The starting design is an antibody Fv, made of a VH and a VL chain, directed against a DNA primase from Pseudomonadota (the sequence shown may be a single domain of it).

Target: MNKSVNRFKSGFNAALLPSAAQYYRKQGLILKGGGEWKSAICPFHPDTKPSLRLRLDSGSFKCMACGAHGGDIVAFHMKRYNLDFVSAVKELGAWRHG

Starting design: VH: QVQLVQSGAEVKKPGASVKVSCKASGYTRILRGISWVRQAPGQGLEWMGVIYNPRQIRYAQKLQGRVTMTTDTSTSTAYMELRSLRSDDTAVYYCARSFIYDMDVWGQGTTVTVSS VL: DIQMTQSPSSLSASVGDRVTITCRASEDIENDLSWYQQKPGKAPKLLIYAASKLKTGVPSRFSGSGSGTDFTLTISSLQPEDFATYYCQQDYELITFGQGTKLEIK

Here is the predicted structure of the unmutated complex.
Amino acid sequence: MNKSVNRFKSGFNAALLPSAAQYYRKQGLILKGGGEWKSAICPFHPDTKPSLRLRLDSGSFKCMACGAHGGDIVAFHMKRYNLDFVSAVKELGAWRHG
Amino acid sequence: QVQLVQSGAEVKKPGASVKVSCKASGYTRILRGISWVRQAPGQGLEWMGVIYNPRQIRYAQKLQGRVTMTTDTSTSTAYMELRSLRSDDTAVYYCARSFIYDMDVWGQGTTVTVSS
Amino acid sequence: DIQMTQSPSSLSASVGDRVTITCRASEDIENDLSWYQQKPGKAPKLLIYAASKLKTGVPSRFSGSGSGTDFTLTISSLQPEDFATYYCQQDYELITFGQGTKLEIK
Repeated sequence: MNKSVNRFKSGFNAALLPSAAQYYRKQGLILKGGGEWKSAICPFHPDTKPSLRLRLDSGSFKCMACGAHGGDIVAFHMKRYNLDFVSAVKELGAWRHG
Repeated sequence: QVQLVQSGAEVKKPGASVKVSCKASGYTRILRGISWVRQAPGQGLEWMGVIYNPRQIRYAQKLQGRVTMTTDTSTSTAYMELRSLRSDDTAVYYCARSFIYDMDVWGQGTTVTVSS
Repeated sequence: DIQMTQSPSSLSASVGDRVTITCRASEDIENDLSWYQQKPGKAPKLLIYAASKLKTGVPSRFSGSGSGTDFTLTISSLQPEDFATYYCQQDYELITFGQGTKLEIK
């Protein structure tokens, strides 16, 4: 029902996420391109050329070769490491402890 | 709680190789970004490289060609191998988890002594 | 490589003093700067990340500031346990450490 019951209760807080730029640099990706979409070697399949497209503002990503995609860094983290949502946001430091 | 436990001290001759292990223990078993950092006696910290995953590995330029970093996900263990050892490779070698928030978890260090 | 230069290389101070250590990057690293404390015989300990964010459990007398190329670590009231060597570290492009600053307590 309502997810924001108490300020001291544990839960996801999007304001605690790292920026998309900070997150993607920490993934060891070599980012190419000067436009809205950066390119990198895709970590989701055996990739030999930069087929992954991602945005440093929103965290949105899409691999033009294997189709891996998502709207933000949480989606990327979940897919990259096969994590459920709660586990992913805890690793990203966005889980507020009471 | 998360710990990084490293293999024991090593004494090597010049020209040999050394392979140091770094095992994650506690509740996290999957390594997500391990840096290796060394410190010669009385000196500062020197970053050696980072392995984010098997396909995303970056080495410090001065060590390129002599160092190999790997992981074994089944044992939650990272490895650093340094080849063609010289006396100036004598140092304490640390592994550290470089995930999201810089190096927030460090191993205890492994002393490697290179002497003839 | 991005070079990180710390000042001073060493300093002596008394308990209660305000201490400032600086770190300069050879190019703009935004806020991708961390500070570590290392005591003899021990692994380094993270104090500050993202230039100014205090790691959980680190005393509030430690603070960080700066962005771009010039960064500062401040200890507002020095305590005896703050005797250590301090390192800055960038991770904007690969990783490099400053050469360290030894803080000696008088």

Every structure and outcome described here comes from a prediction of the interface, and none from an experiment. Numbering runs sequentially along each chain. Binder residues are marked VH or VL, and unmarked residues belong to the target.

The design straddles the target's R25 and K26. VL E30 and VL D32 form salt bridges with R25, VL Y92 rests against it, and VL D91 pairs with K26. In CDR-H3, VH I100 nestles among P18, Y23 and L92 and hydrogen-bonds to K26 through its backbone, while VH F99 lies against H77 and E91. VH R32 touches Y81 and pairs with E91. From CDR-H2, VH Y52 covers Q27 and G28, VH R55 hydrogen-bonds to the D47 backbone, and VH R58 touches I30.

Each trial edits the template, meaning the best design so far, and is compared with it.

## Trial 1: VH Y52E

VH Y52, in CDR-H2, lays its ring over Q27 and G28. With glutamate in its place, predicted binding is weaker. The variant cannot be placed with confidence, so its contacts are unknown. Glycine leaves the backbone exposed, and a flat ring probably covers it better than a flexible, charged side chain.

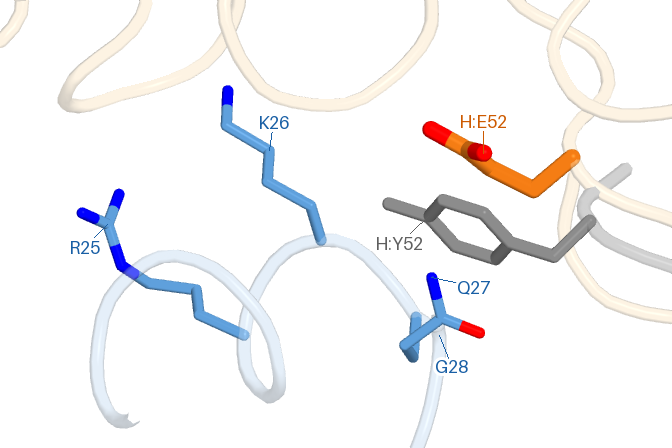
VH Y52E near R25, K26, Q27 and G28, with the old side chain in gray, the new one in orange and target residues in blue. Throughout, dashed lines are the polar contacts of just the one model drawn; the discussion ignores those that don't recur across predictions.

## Trial 2: VH Q56N

VH Q56, also in CDR-H2, only grazes Q27, G28, L29 and I41. Shortening it to asparagine is expected to reduce affinity. No reliable pose emerges, though one possibility is that the amide needs glutamine's extra carbon to reach the target.

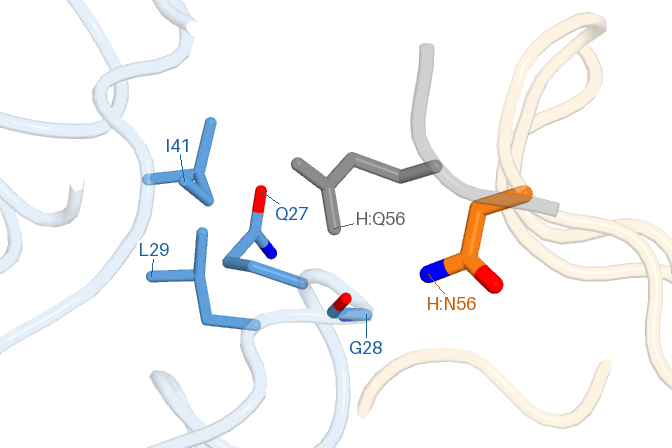
VH Q56N with Q27, G28, L29 and I41.

## Trial 3: VH S98Y

VH S98, in CDR-H3, makes no consistent contact with the target. Tyrosine comes out ahead in the prediction, and this design becomes the template. The new ring lies against K26, and VH Q56 gains a hydrogen bond to R80. Lysine has a long hydrocarbon stem, which an aromatic ring can plausibly cover where serine falls short.

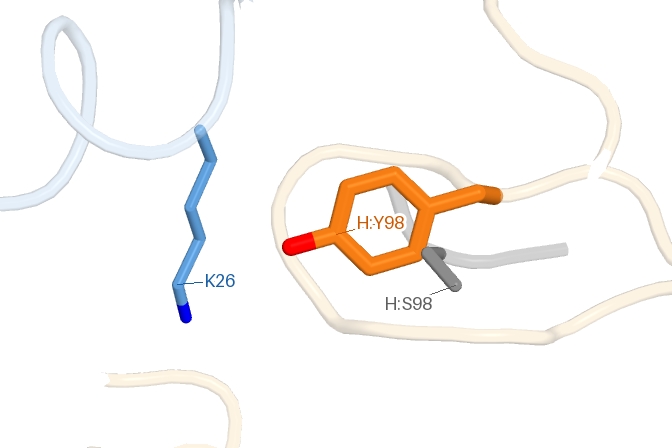
VH S98Y beside K26.

## Trial 4: VH Y98F

This edit removes the hydroxyl from VH Y98, whose ring rests on K26. The result is inferior by the score, so tyrosine stays. Phenylalanine still touches K26, and the contacts do not explain the difference. The hydroxyl may suit the polar surroundings, but no hydrogen bond from it to the target is seen.

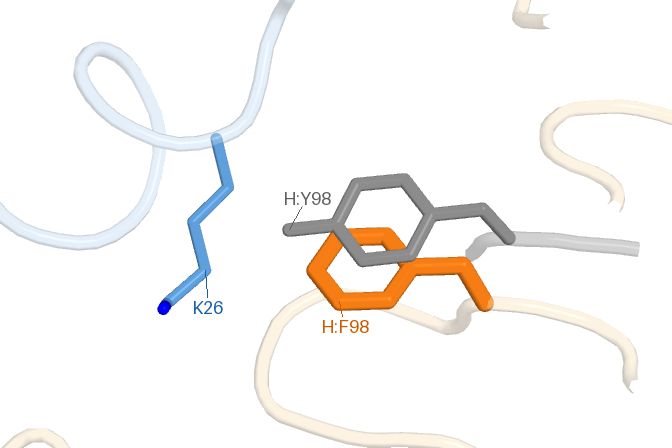
VH Y98F beside K26.

## Trial 5: VH F99I

In the template, VH F99 of CDR-H3 leans on H77. Isoleucine here is predicted to be helpful and is carried forward. It sits against E91, and VH I30 now meets Y81. Meanwhile VH Q56 and VH R58 lose hydrogen bonds to the G28 backbone, and VH R58 leaves I30. A more compact hydrophobic side chain may let VH settle differently, at some cost to CDR-H2.

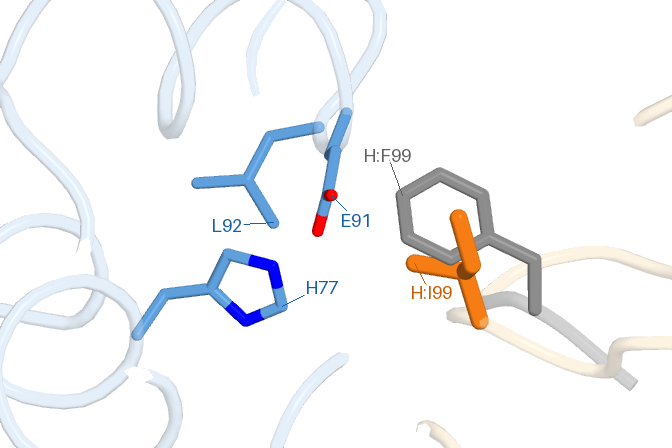
VH F99I with H77, E91 and L92.

## Trial 6: VL D32P

VL D32, in CDR-L1, now forms salt bridges with both R25 and K26, lies against K26 and hydrogen-bonds to Q22. Predicted binding is much weaker with proline. The variant has no dependable pose. The likely cause is the loss of a carboxylate serving two positive charges, and proline may also distort the loop.

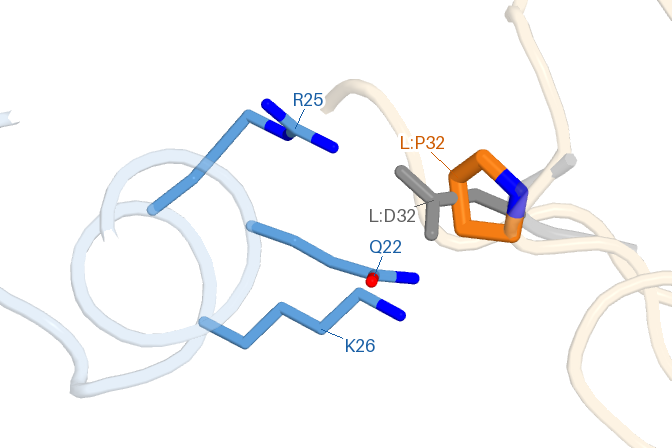
VL D32P, laid onto the template's pose, with Q22, R25 and K26.

## Trial 7: VH R55Y

VH R55 of CDR-H2 rests against P46 in the template. Tyrosine makes little difference to the prediction, and arginine is kept. The ring touches T48 instead, apparently trading one peripheral contact for another of similar value.

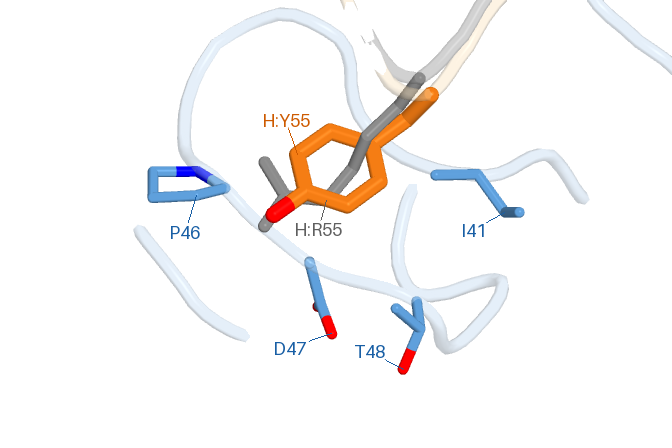
VH R55Y with I41, P46, D47 and T48.

## Trial 8: VH Y52L

Besides covering Q27 and G28, VH Y52 now hydrogen-bonds to the K26 backbone. The leucine variant comes out behind in the prediction. Leucine only brushes K26 and G28, and the contacts of VH R55 with P46, VH Y98 with K26 and VL D32 with Q22 are lost. New ones form from VH Q56 to G28, VL K53 to L16 and the VL D91 backbone to K26, but seemingly do not compensate. Hydrophobicity alone appears to be no substitute for tyrosine's flat face and hydroxyl.

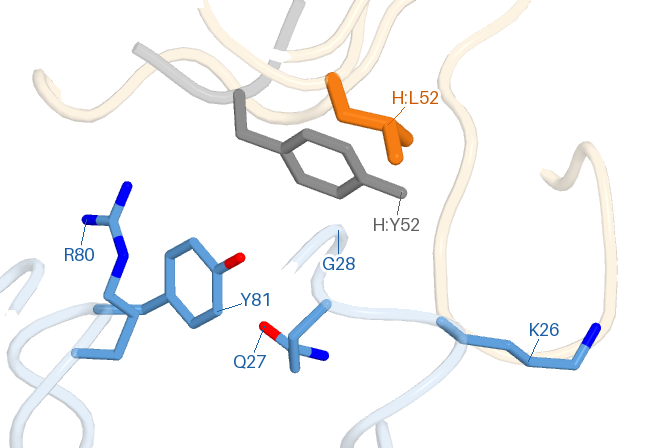
VH Y52L with K26, Q27, G28, R80 and Y81.

## Trial 9: VL N31S

VL N31, in CDR-L1, hydrogen-bonds to Q22. Serine is predicted to be harmless but brings no gain, so the template stands. The shorter side chain has no lasting contact with the target. The bond to Q22 therefore seems dispensable, perhaps because VL D32 also holds that residue in the template.

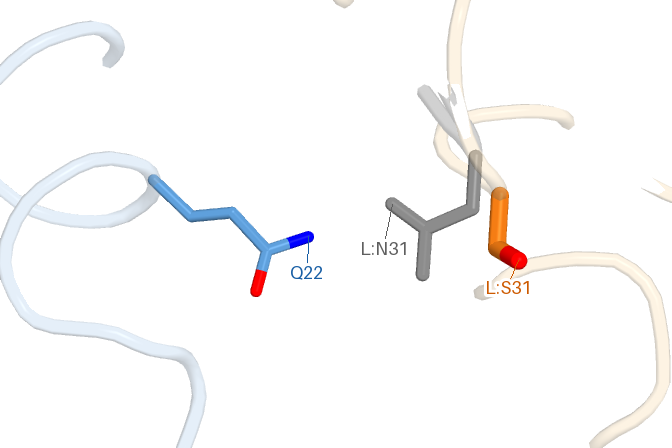
VL N31S beside Q22.

## Trial 10: VH Y101S

VH Y101 of CDR-H3 lies against P18. With serine, predicted binding is about the same, and tyrosine remains. Serine does not engage the target, and the VH I99 contact with E91 and a VL D91 contact with K26 drop away. In exchange, VH Q56 hydrogen-bonds to the Q27 backbone, VH R58 touches I30 and VH I100 touches L92. Either tyrosine contributes little here or these shifts offset its loss.

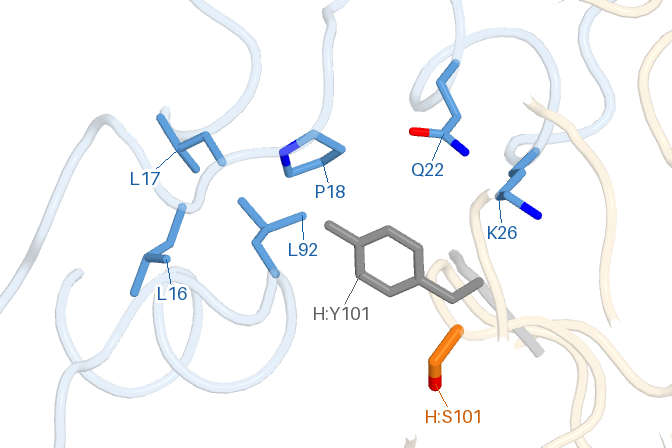
VH Y101S with L16, L17, P18, Q22, K26 and L92.

## Trial 11: VH Y52N

Asparagine replaces VH Y52, the ring that spans Q27 and G28 and bonds to the K26 backbone. This edit is expected to reduce affinity sharply. Asparagine hydrogen-bonds to the Q27 backbone and VH R55 gains a contact with D47, but the tyrosine's contacts are gone. Together with glutamate and leucine, this suggests that the site needs broad coverage and a well-placed hydrogen bond in the same side chain.

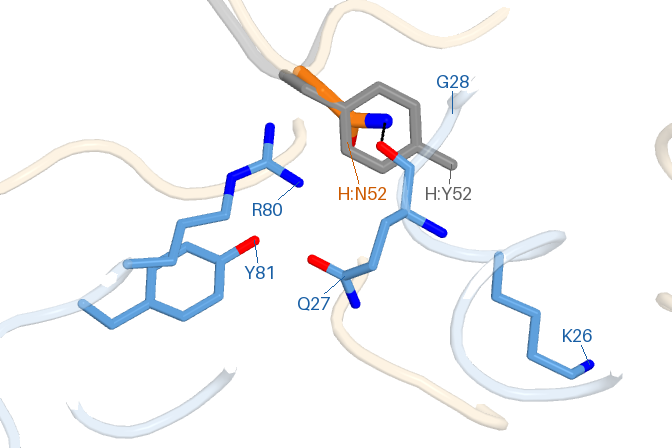
VH Y52N with K26, Q27, G28, R80 and Y81.

## Trial 12: VL D32V

Valine is close in size to VL D32, which pairs with R25 and K26 and hydrogen-bonds to Q22. The variant is far inferior by the score, and its position on the target is uncertain. Valine lacks proline's backbone constraint, so the shared loss of the carboxylate is the simplest explanation for both results.

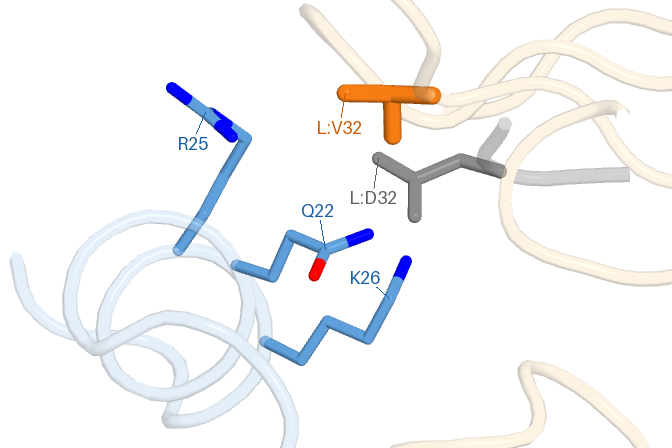
VL D32V with Q22, R25 and K26.

## Trial 13: VL K53R

VL K53, in CDR-L2, hydrogen-bonds to the backbone of L16. Arginine is expected to enhance affinity and joins the template. It keeps that bond and also lies against L16, while VH R32 adds close contact with E91. The broad, flat guanidinium probably offers more surface than lysine's amine while still donating to the backbone.

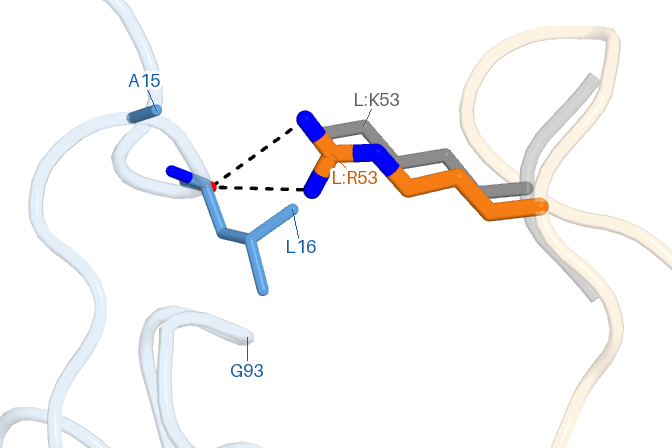
VL K53R with A15, L16 and G93.

## Trial 14: VH Q56L

At this stage VH Q56 rests against P43. Leucine is predicted to be harmful. It makes only glancing contact with Q27, G28 and L29, and both the VH Y98 contact with K26 and the VL E30 salt bridge with R25 disappear. Since asparagine also falls behind, the position may need length and a polar tip together, although glutamine's partners vary between templates.

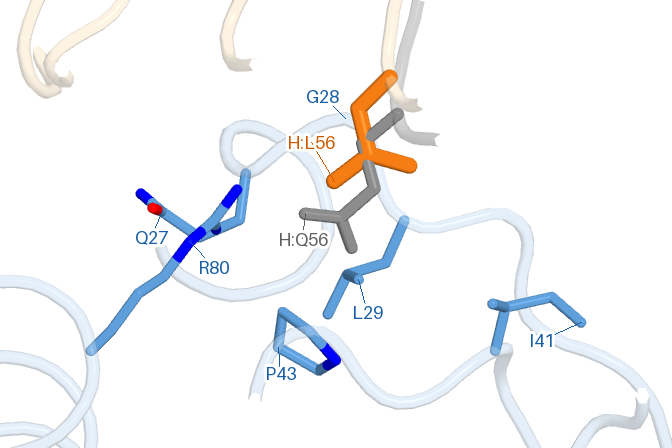
VH Q56L with Q27, G28, L29, I41, P43 and R80.

## Trial 15: VH Y101W

Tryptophan enlarges the ring of VH Y101, which touches P18. Predicted binding is stronger, and the variant becomes the template. The indole lies against both P18 and Q22 and hydrogen-bonds to the L92 backbone. VH Q56 gains contact with G28 and VH I100 with L92, while VL D32 loses its close packing with K26. Serine and tyrosine perform alike here, so the benefit probably comes from the indole's wider reach and its NH donor.

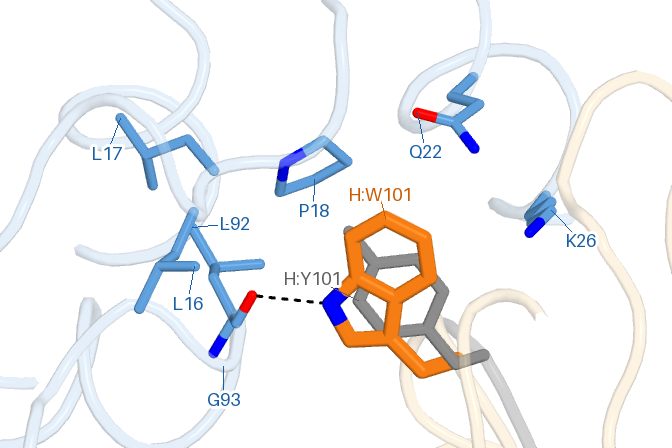
VH Y101W with L16, L17, P18, Q22, K26, L92 and G93.

## Trial 16: VH I30V

VH I30, in CDR-H1, sits against Y81. Trimming it to valine leaves the prediction essentially unchanged, and isoleucine is retained. Valine still reaches Y81, so the extra carbon seems unnecessary.

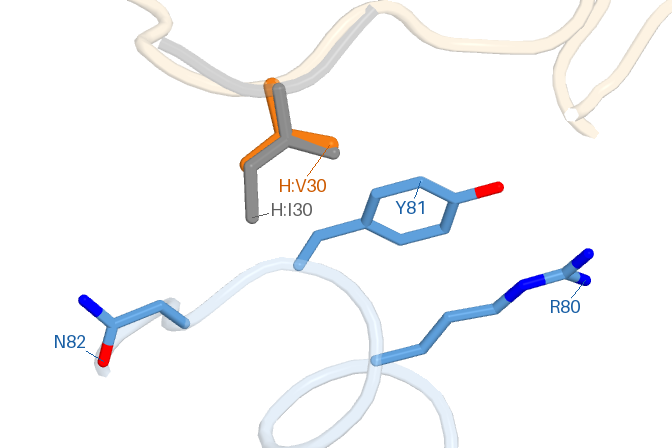
VH I30V with R80, Y81 and N82.

## Trial 17: VH I99N

VH I99 lies against E91. Asparagine, similar in size but polar, comes out behind in the prediction. It finds no stable contact, VH Y98 loses K26, and VH I100 no longer presses against K26 or L92, although VL D32 regains its packing with K26. A compact hydrophobic residue here may help seat its CDR-H3 neighbors.

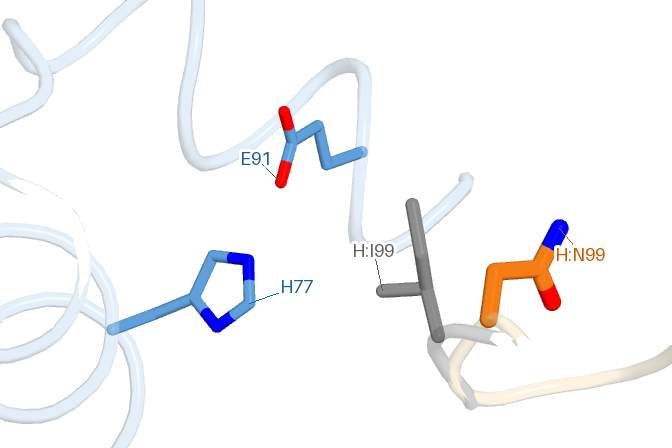
VH I99N with H77 and E91.

## The resulting design

The best design comes from trial 15 and carries VH S98Y+F99I+Y101W and VL K53R. Its predicted binding is far stronger than that of the starting design, and its interface is modelled with confidence.

Final design: VH: QVQLVQSGAEVKKPGASVKVSCKASGYTRILRGISWVRQAPGQGLEWMGVIYNPRQIRYAQKLQGRVTMTTDTSTSTAYMELRSLRSDDTAVYYCARYIIWDMDVWGQGTTVTVSS VL: DIQMTQSPSSLSASVGDRVTITCRASEDIENDLSWYQQKPGKAPKLLIYAASRLKTGVPSRFSGSGSGTDFTLTISSLQPEDFATYYCQQDYELITFGQGTKLEIK

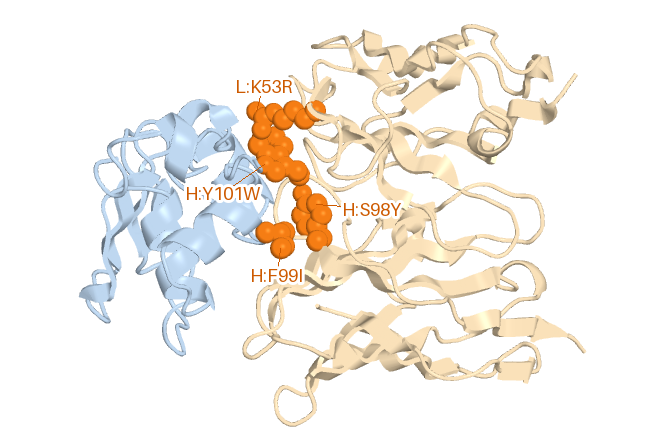
The whole final complex, with the target in pale blue, the binder in pale orange and side chains that differ from the start as orange spheres.

## What the target wants

The predictions favor a binder centered on the target's Q22 to G28 stretch. They call for an acid at VL 32 to pair with R25 and K26, and tyrosine at VH 52 to cover Q27 and G28 and bond to the K26 backbone. The largest predicted losses come at these two positions.

In CDR-H3, they favor tyrosine at VH 98 against K26, a compact hydrophobic residue at VH 99 against E91, and tryptophan at VH 101 to span P18 and Q22 and bond to L92. Arginine is preferred at VL 53 beside L16, and glutamine at VH 56. VH R32, VH I100, VL D91 and VL Y92 make contacts in both the first and final designs, but no trial tests their importance. VH 30, VH 55 and VL 31 each tolerate the one alternative tried.

The predictions argue against removing the charge at VL 32, replacing the ring at VH 52, dropping the hydroxyl at VH 98, placing a small polar residue at VH 99, or giving VH 56 a shorter or nonpolar side chain.